Interviewer: The target is the bacterial phenylacetic acid degradation protein PaaI.

Target sequence: MSIPIVDHLKQQHGFVHGGVISYLADNSITFAGGLALGGNALTSEFKINYLKPAVGSLLVARAHAKGVGKRQAVCQCEIYAVEDGEESLCAIAQGTVVSVSQ

Starting nanobody, numbered sequentially: QVQLVESGGGLVQAGGSLRLSCAASGRTFSRLDIGWFRQAPGKEREFVAVVRASGGSTDYAHSVKGRFTISRDNAKNTVYLQMNSLKPEDTAVYYCAVVLLLTPGLRVDYWGQGTQVTVSS

Modelled complex:
Amino acid sequence: MSIPIVDHLKQQHGFVHGGVISYLADNSITFAGGLALGGNALTSEFKINYLKPAVGSLLVARAHAKGVGKRQAVCQCEIYAVEDGEESLCAIAQGTVVSVSQ
Amino acid sequence: QVQLVESGGGLVQAGGSLRLSCAASGRTFSRLDIGWFRQAPGKEREFVAVVRASGGSTDYAHSVKGRFTISRDNAKNTVYLQMNSLKPEDTAVYYCAVVLLLTPGLRVDYWGQGTQVTVSS
Repeated sequence: MSIPIVDHLKQQHGFVHGGVISYLADNSITFAGGLALGGNALTSEFKINYLKPAVGSLLVARAHAKGVGKRQAVCQCEIYAVEDGEESLCAIAQGTVVSVSQ
Repeated sequence: QVQLVESGGGLVQAGGSLRLSCAASGRTFSRLDIGWFRQAPGKEREFVAVVRASGGSTDYAHSVKGRFTISRDNAKNTVYLQMNSLKPEDTAVYYCAVVLLLTPGLRVDYWGQGTQVTVSS
């Protein structure tokens, strides 16, 4: 999952706001966990660790369901800032997605 | 509203290939995330692959990575699933559906009718 880095997403010093990175992580965890559960789902919680400032033209999040039960999935997510085709890991997240069946 | 119709299923020998099509009717195809799911008899429906509207990025279930390729053709309002190196465990009814990310929620909706894929040993 990706989002362009545009000026209104940046702090005064040119780094992407942490809330934008968290937004992308939340969406990516919800997407990965919901697909792994095969249907309608909700993210019940996640946490994020910011590793370094995000700088570039694009944010990319890669989420994977790691523990998939019948009613919930635990997902990990890595967030990269991309500049000139080079990816830099800027955050890691983990969250729980729950099935809302029917 | 959107309607999805799957086609291209059939009987194939192990190691063979099939290409499934998911044809969309309705006016917003290019804005939709489209996924393939499958259901074998007696099993729960499982995710296979997804193609995103924005940027066309893809993702796959671990069990099909490297063997299956999802793609979209916005001019034809169609999503394809190219299935190579097919195995008997790929036998299932294959469905396409719209994936709606409504954080904190995900909805999978507008399910097609399904197309049967049978892989014989």

Designer: Every structure and effect on binding here is a model's prediction, with nothing measured.

Interviewer: Would L106G, in CDR3, make the binder better?

Designer: Probably not; it looks far worse. The binder's Leu106 rests against the target's Phe31, Gly34 and Leu35, and forms a backbone hydrogen bond with its Ala41. Glycine leaves the model unable to place the binder reliably, presumably because that hydrophobic patch loses its cover.

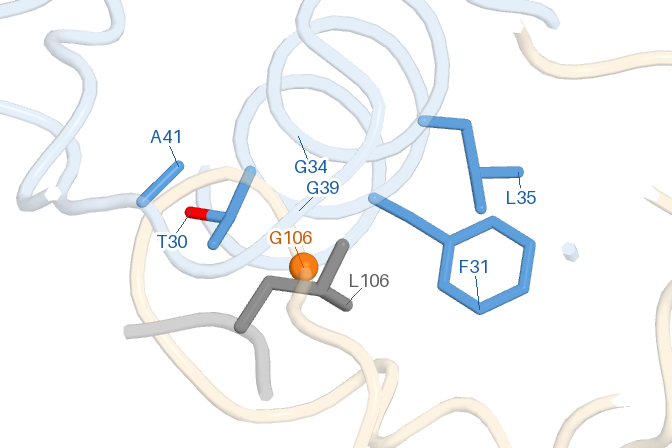
L106G overlaid on the template's pose, with the old side chain gray, the new residue orange and target residues, including Phe31 and Leu35, blue. Each close-up shows one of several predicted models, with close polar atoms joined by dashes; a bond that most other predictions lack is treated as absent in the text.

Interviewer: Judge L106I: does predicted binding drop?

Designer: Yes, it drops steeply, and no dependable pose emerges. Isoleucine is as hydrophobic as leucine but branches closer to the backbone, so shape seems to matter beside the target's Phe31 and Leu35.

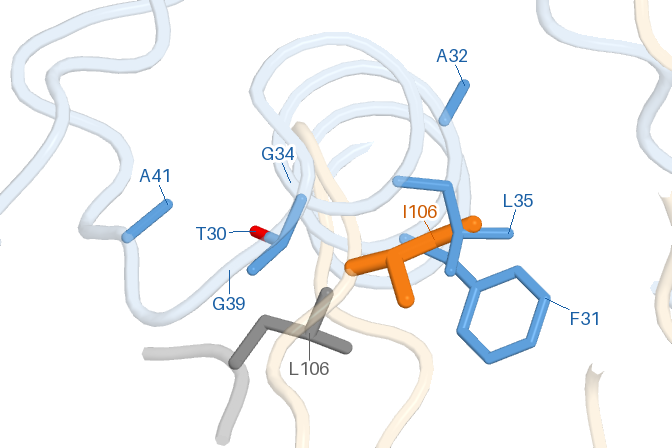
L106I overlaid on the template's pose, near target Phe31, Gly34 and Leu35.

Interviewer: Does R107S, next along the loop, tend to improve or spoil binding?

Designer: It tends to spoil it badly in the predictions. The binder's Arg107 only grazes the target's Asn40, yet with serine the pose becomes uncertain. So faint a contact doesn't explain the loss.

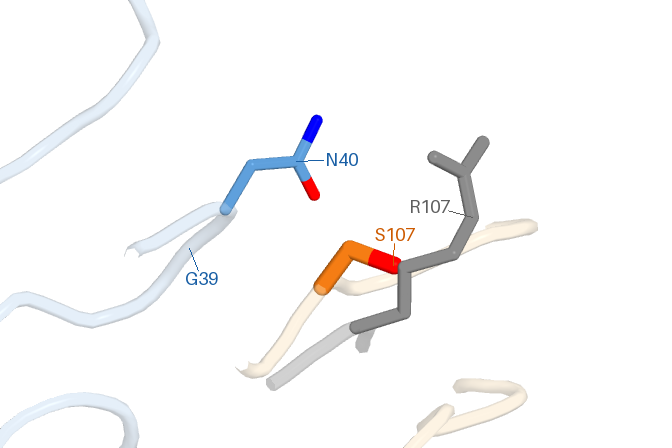
R107S beside target Gly39 and Asn40.

Interviewer: Does the P104G mutant retain, exceed or fall short of the template's binding?

Designer: It is predicted to retain it. Glycine keeps this CDR3 position's backbone hydrogen bond to the target's Thr43, which needs no proline ring. The binder's Thr103 loses its contact with target Asp26 and its hydrogen bond to Asn27, with no evident net cost. The template stays unchanged.

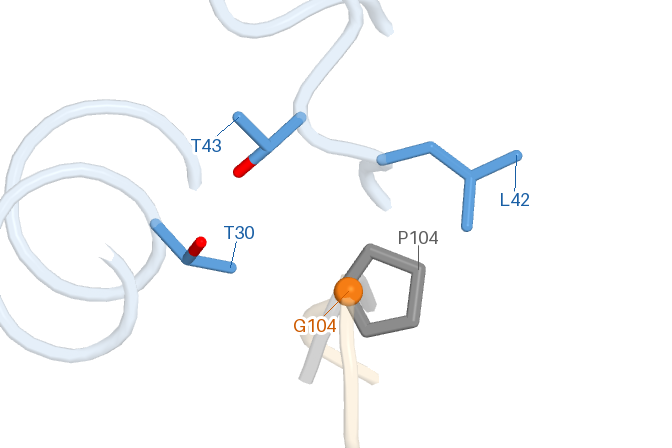
P104G near target Thr30, Leu42 and Thr43.

Interviewer: Does G105L retain less affinity than the template?

Designer: No, it is predicted to hold more, and it becomes the template. Like glycine, leucine only brushes the target's Thr30, Ala41 and Leu42, though it also reaches target Val100. The binder's Pro104 now packs against target Thr43, and its Leu106 adds a backbone hydrogen bond to Asn40. Replacing a flexible glycine may steady the loop.

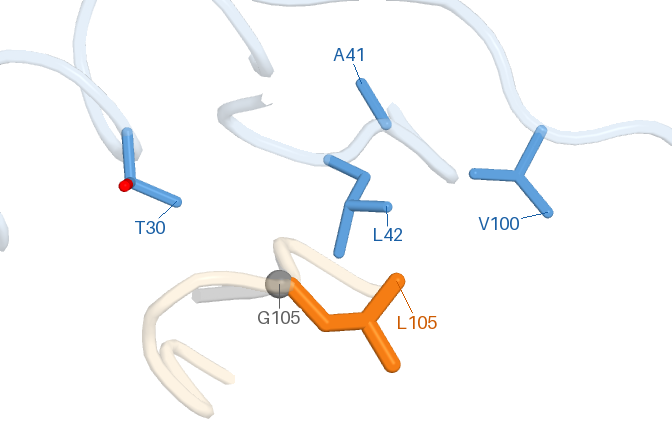
G105L among target Thr30, Ala41, Leu42 and Val100.

Interviewer: Would V108N make the binder better?

Designer: Probably not; it looks much worse. Val108, late in CDR3, lies against the target's Gly39 and makes a backbone hydrogen bond to its Asn40. Asparagine gives no reliable placement, perhaps because a polar amide is a poor replacement for valine's compact, nonpolar surface.

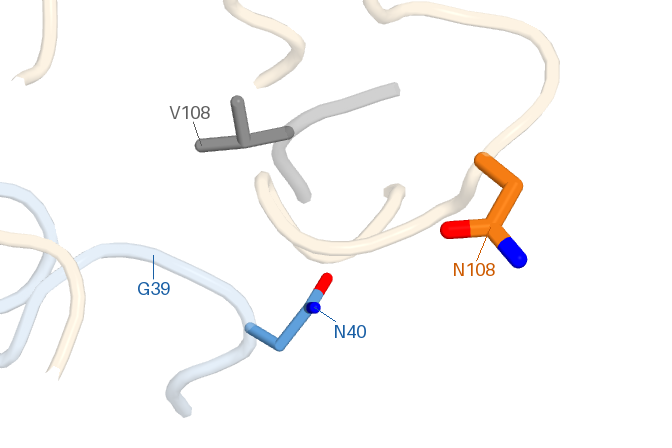
V108N overlaid on the template's pose, beside target Gly39 and Asn40.

Interviewer: Judge L106M: does modelled binding drop?

Designer: No, it holds steady, and the template keeps leucine. Methionine, flexible and hydrophobic, still covers the target's Phe31, Gly34 and Leu35. The backbone bond to Ala41 survives, while the one to Asn40 goes. Other changes may offset one another: the binder's Arg107 settles against Asn40, for instance, while its Leu101 leaves Asn27.

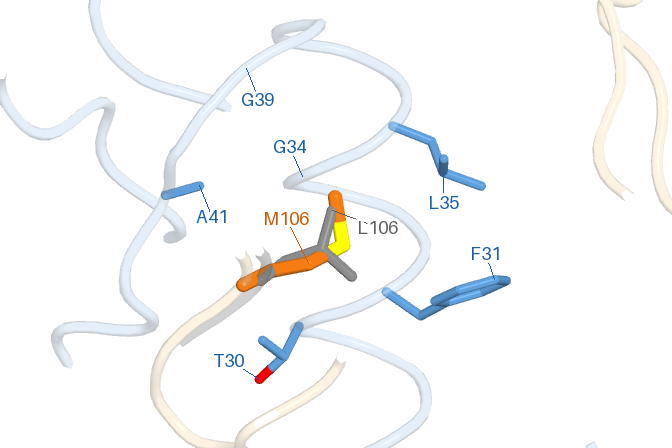
L106M near target Phe31, Gly34, Leu35 and Ala41.

Interviewer: Is L106R likely to improve or spoil binding?

Designer: It is expected to spoil it severely, leaving no trustworthy pose. Arginine brings a positive charge to where leucine meets the target's Phe31 and Leu35. Burying that charge without a partner is probably costly.

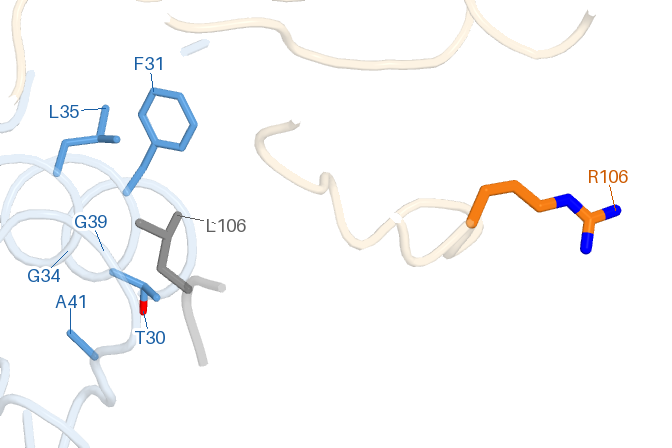
L106R overlaid on the template's pose, near target Phe31, Gly34 and Leu35.

Interviewer: Determine whether T28F, in CDR1, retains, exceeds or falls short of the template's binding.

Designer: It retains it in the model and isn't carried forward. Neither threonine nor phenylalanine makes lasting contact with the target, so the ring has nothing to grip. A few distant contacts come and go without changing the overall result.

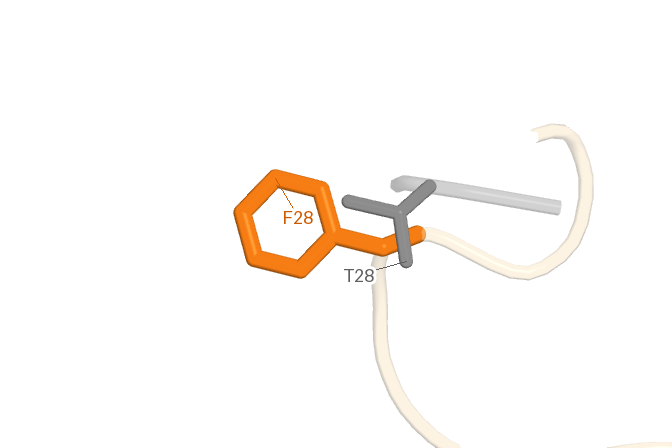
T28F, with no target residue close enough to be drawn.

Interviewer: Does V108S retain less affinity than the template?

Designer: Yes, far less by prediction, and the binder finds no convincing position. Serine is smaller than valine and could in principle keep the backbone bond to the target's Asn40. Taken with asparagine, this suggests that nonpolar packing against target Gly39 matters.

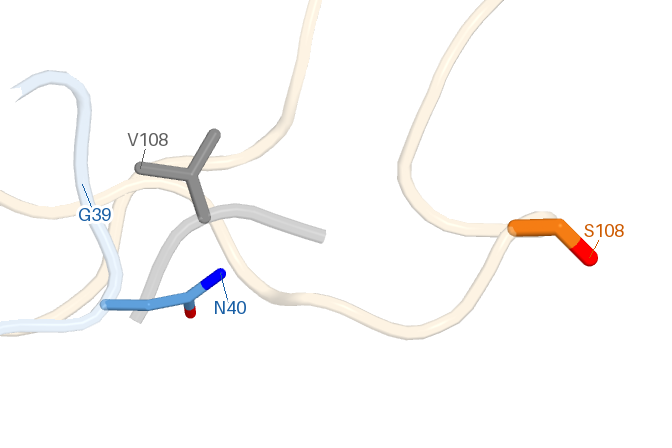
V108S overlaid on the template's pose, beside target Gly39 and Asn40.

Interviewer: Would T103N make the binder better?

Designer: Probably not; it looks far worse. Thr103, in CDR3, sits against the target's Asp26 and Asn27 and hydrogen-bonds to the latter. Asparagine keeps only the packing with Asn27, and the binder's Pro104 stops packing against target Thr43. Being polar seems insufficient; threonine's short, branched shape may put its hydroxyl in the right spot.

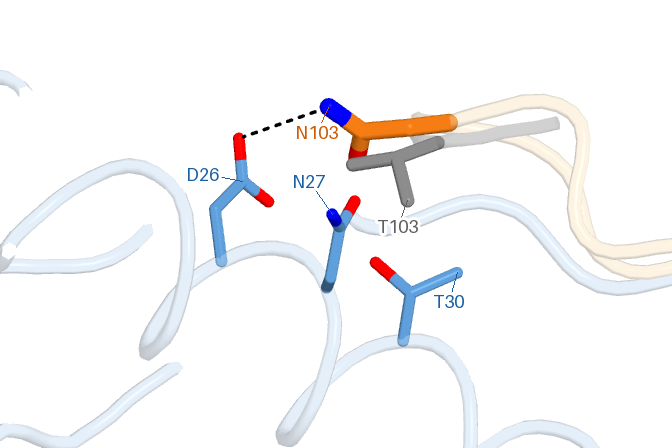
T103N near target Asp26, Asn27 and Thr30.

Interviewer: Judge L106F: does computed binding drop?

Designer: No, it climbs, and this mutant becomes the template, keeping G105L. Phenylalanine maintains contact with the target's Phe31, Gly34 and Leu35 and extends its packing to Gly39 and Ala41. The backbone bond to Ala41 remains, though the one to Asn40 is lost. The binder's Arg107 also packs against Asn40, while its Val99 leaves Leu35. Glycines leave the target's backbone exposed, and a flat ring plausibly covers that surface better than leucine.

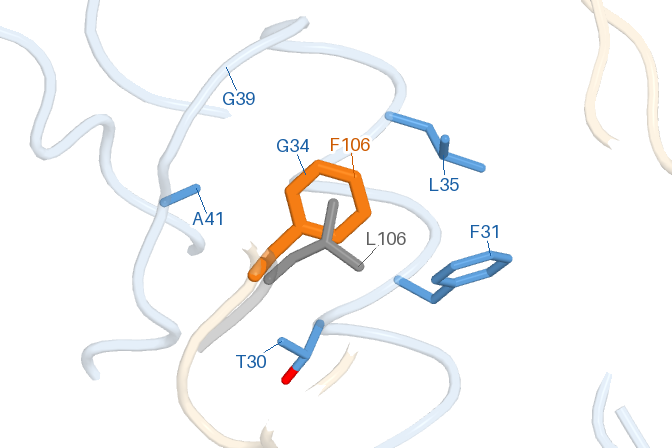
L106F among target Phe31, Gly34, Leu35, Gly39 and Ala41.

Interviewer: Does R107L tend to improve or spoil binding?

Designer: It tends to spoil it, by a wide predicted margin. Arginine now lies against the target's Asn40, and with leucine the model cannot settle on a pose. Since serine also fares poorly, arginine's length or charge may matter, though the contacts don't show how.

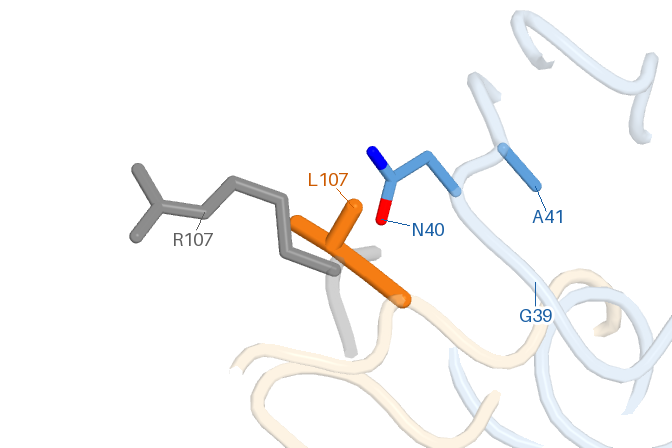
R107L overlaid on the template's pose, near target Gly39, Asn40 and Ala41.

Interviewer: Does F106Y retain, exceed or fall short of the template's binding?

Designer: It falls far short in the prediction, with no credible pose. Tyrosine adds just a hydroxyl to the ring nestled among the target's Phe31, Gly34, Leu35, Gly39 and Ala41. That site may lack either the room or a hydrogen-bond partner for it.

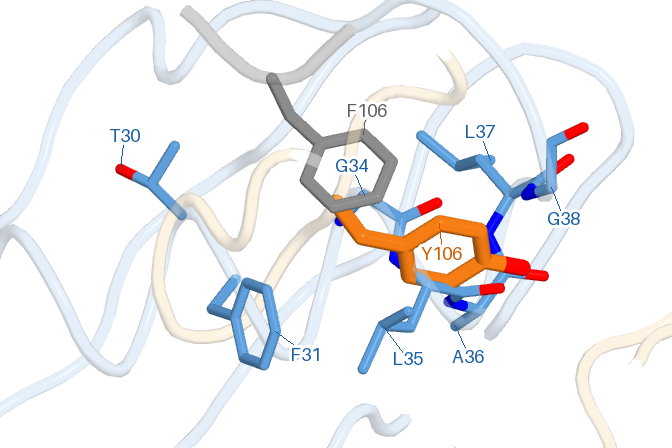
F106Y overlaid on the template's pose, near target Phe31, Gly34, Leu35 and Gly38.

Interviewer: Does T103V retain less affinity than the template?

Designer: Yes, it is predicted to retain less, though the fall is milder than with asparagine. Valine mimics threonine's shape, keeps the packing against the target's Asp26 and Asn27, and adds Thr30. The hydrogen bond to Asn27 disappears. P104G loses that bond without evident harm, so it may be only part of the explanation; a methyl beside two polar residues could itself be unfavorable.

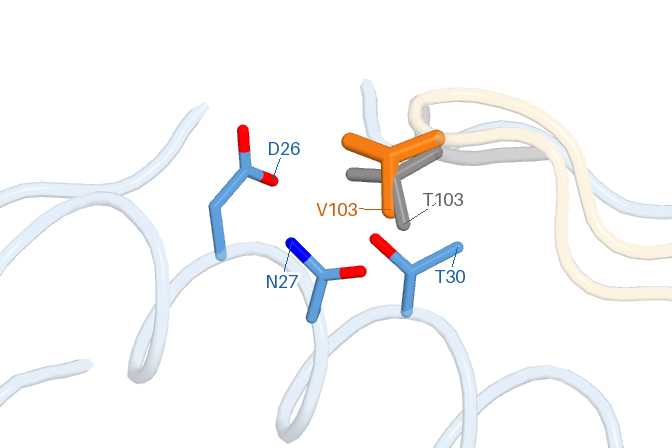
T103V near target Asp26, Asn27 and Thr30.

Interviewer: Would L101W make the binder better?

Designer: Probably not; it looks much worse. Leu101, in CDR3, fits against the target's Asn27, Thr30 and Phe31. Tryptophan leaves the binding position unresolved, perhaps because its double ring is too bulky against that helix.

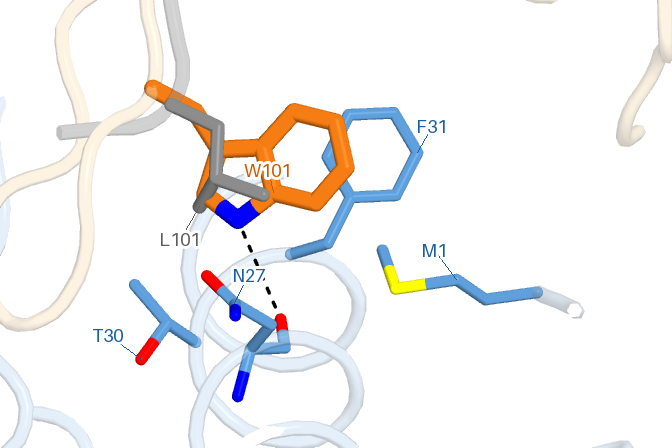
L101W overlaid on the template's pose, near target Met1, Asn27, Thr30 and Phe31.

Interviewer: Which design comes out best overall?

Designer: The one carrying G105L and L106F. It is predicted to bind far better than the starting nanobody, although confidence in its interface is only moderate.

Final sequence: QVQLVESGGGLVQAGGSLRLSCAASGRTFSRLDIGWFRQAPGKEREFVAVVRASGGSTDYAHSVKGRFTISRDNAKNTVYLQMNSLKPEDTAVYYCAVVLLLTPLFRVDYWGQGTQVTVSS

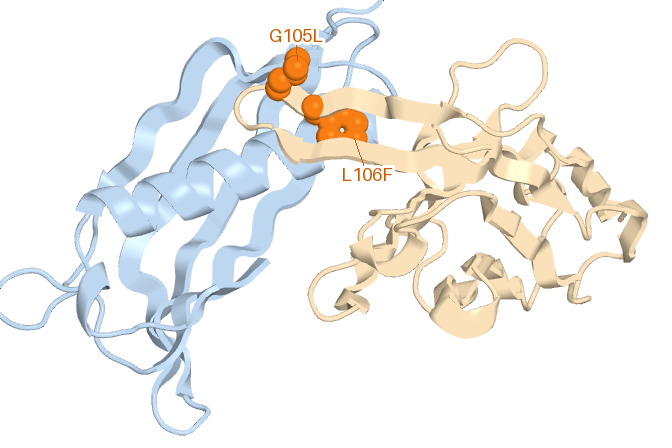
The whole final complex, with the target pale blue, the binder pale orange and the side chains from G105L and L106F as orange spheres.

Interviewer: What does this target want from a binder?

Designer: The predictions favor hydrophobic cover over the target's Phe31 and Leu35, with backbone hydrogen bonds to its Asn40, Ala41 and Thr43. The binder's framework residues Phe37 and Phe47, along with Val50 and Arg52 in CDR2 and Val99 in CDR3, help supply that cover, though none is varied here.

The rest of CDR3 carries much of the interface. Position 106 favors a nonpolar side chain unbranched next to the backbone: phenylalanine does best, with leucine and methionine behind it. Position 105 prefers leucine to glycine, and 104, which bonds through its backbone, accepts proline or glycine. The predictions also favor keeping leucine at 101, threonine at 103 beside the target's Asp26 and Asn27, arginine at 107, and valine at 108 against its Gly39.

They argue against glycine, isoleucine, arginine or tyrosine at 106, tryptophan at 101, asparagine or valine at 103, serine or leucine at 107, and small polar side chains at 108.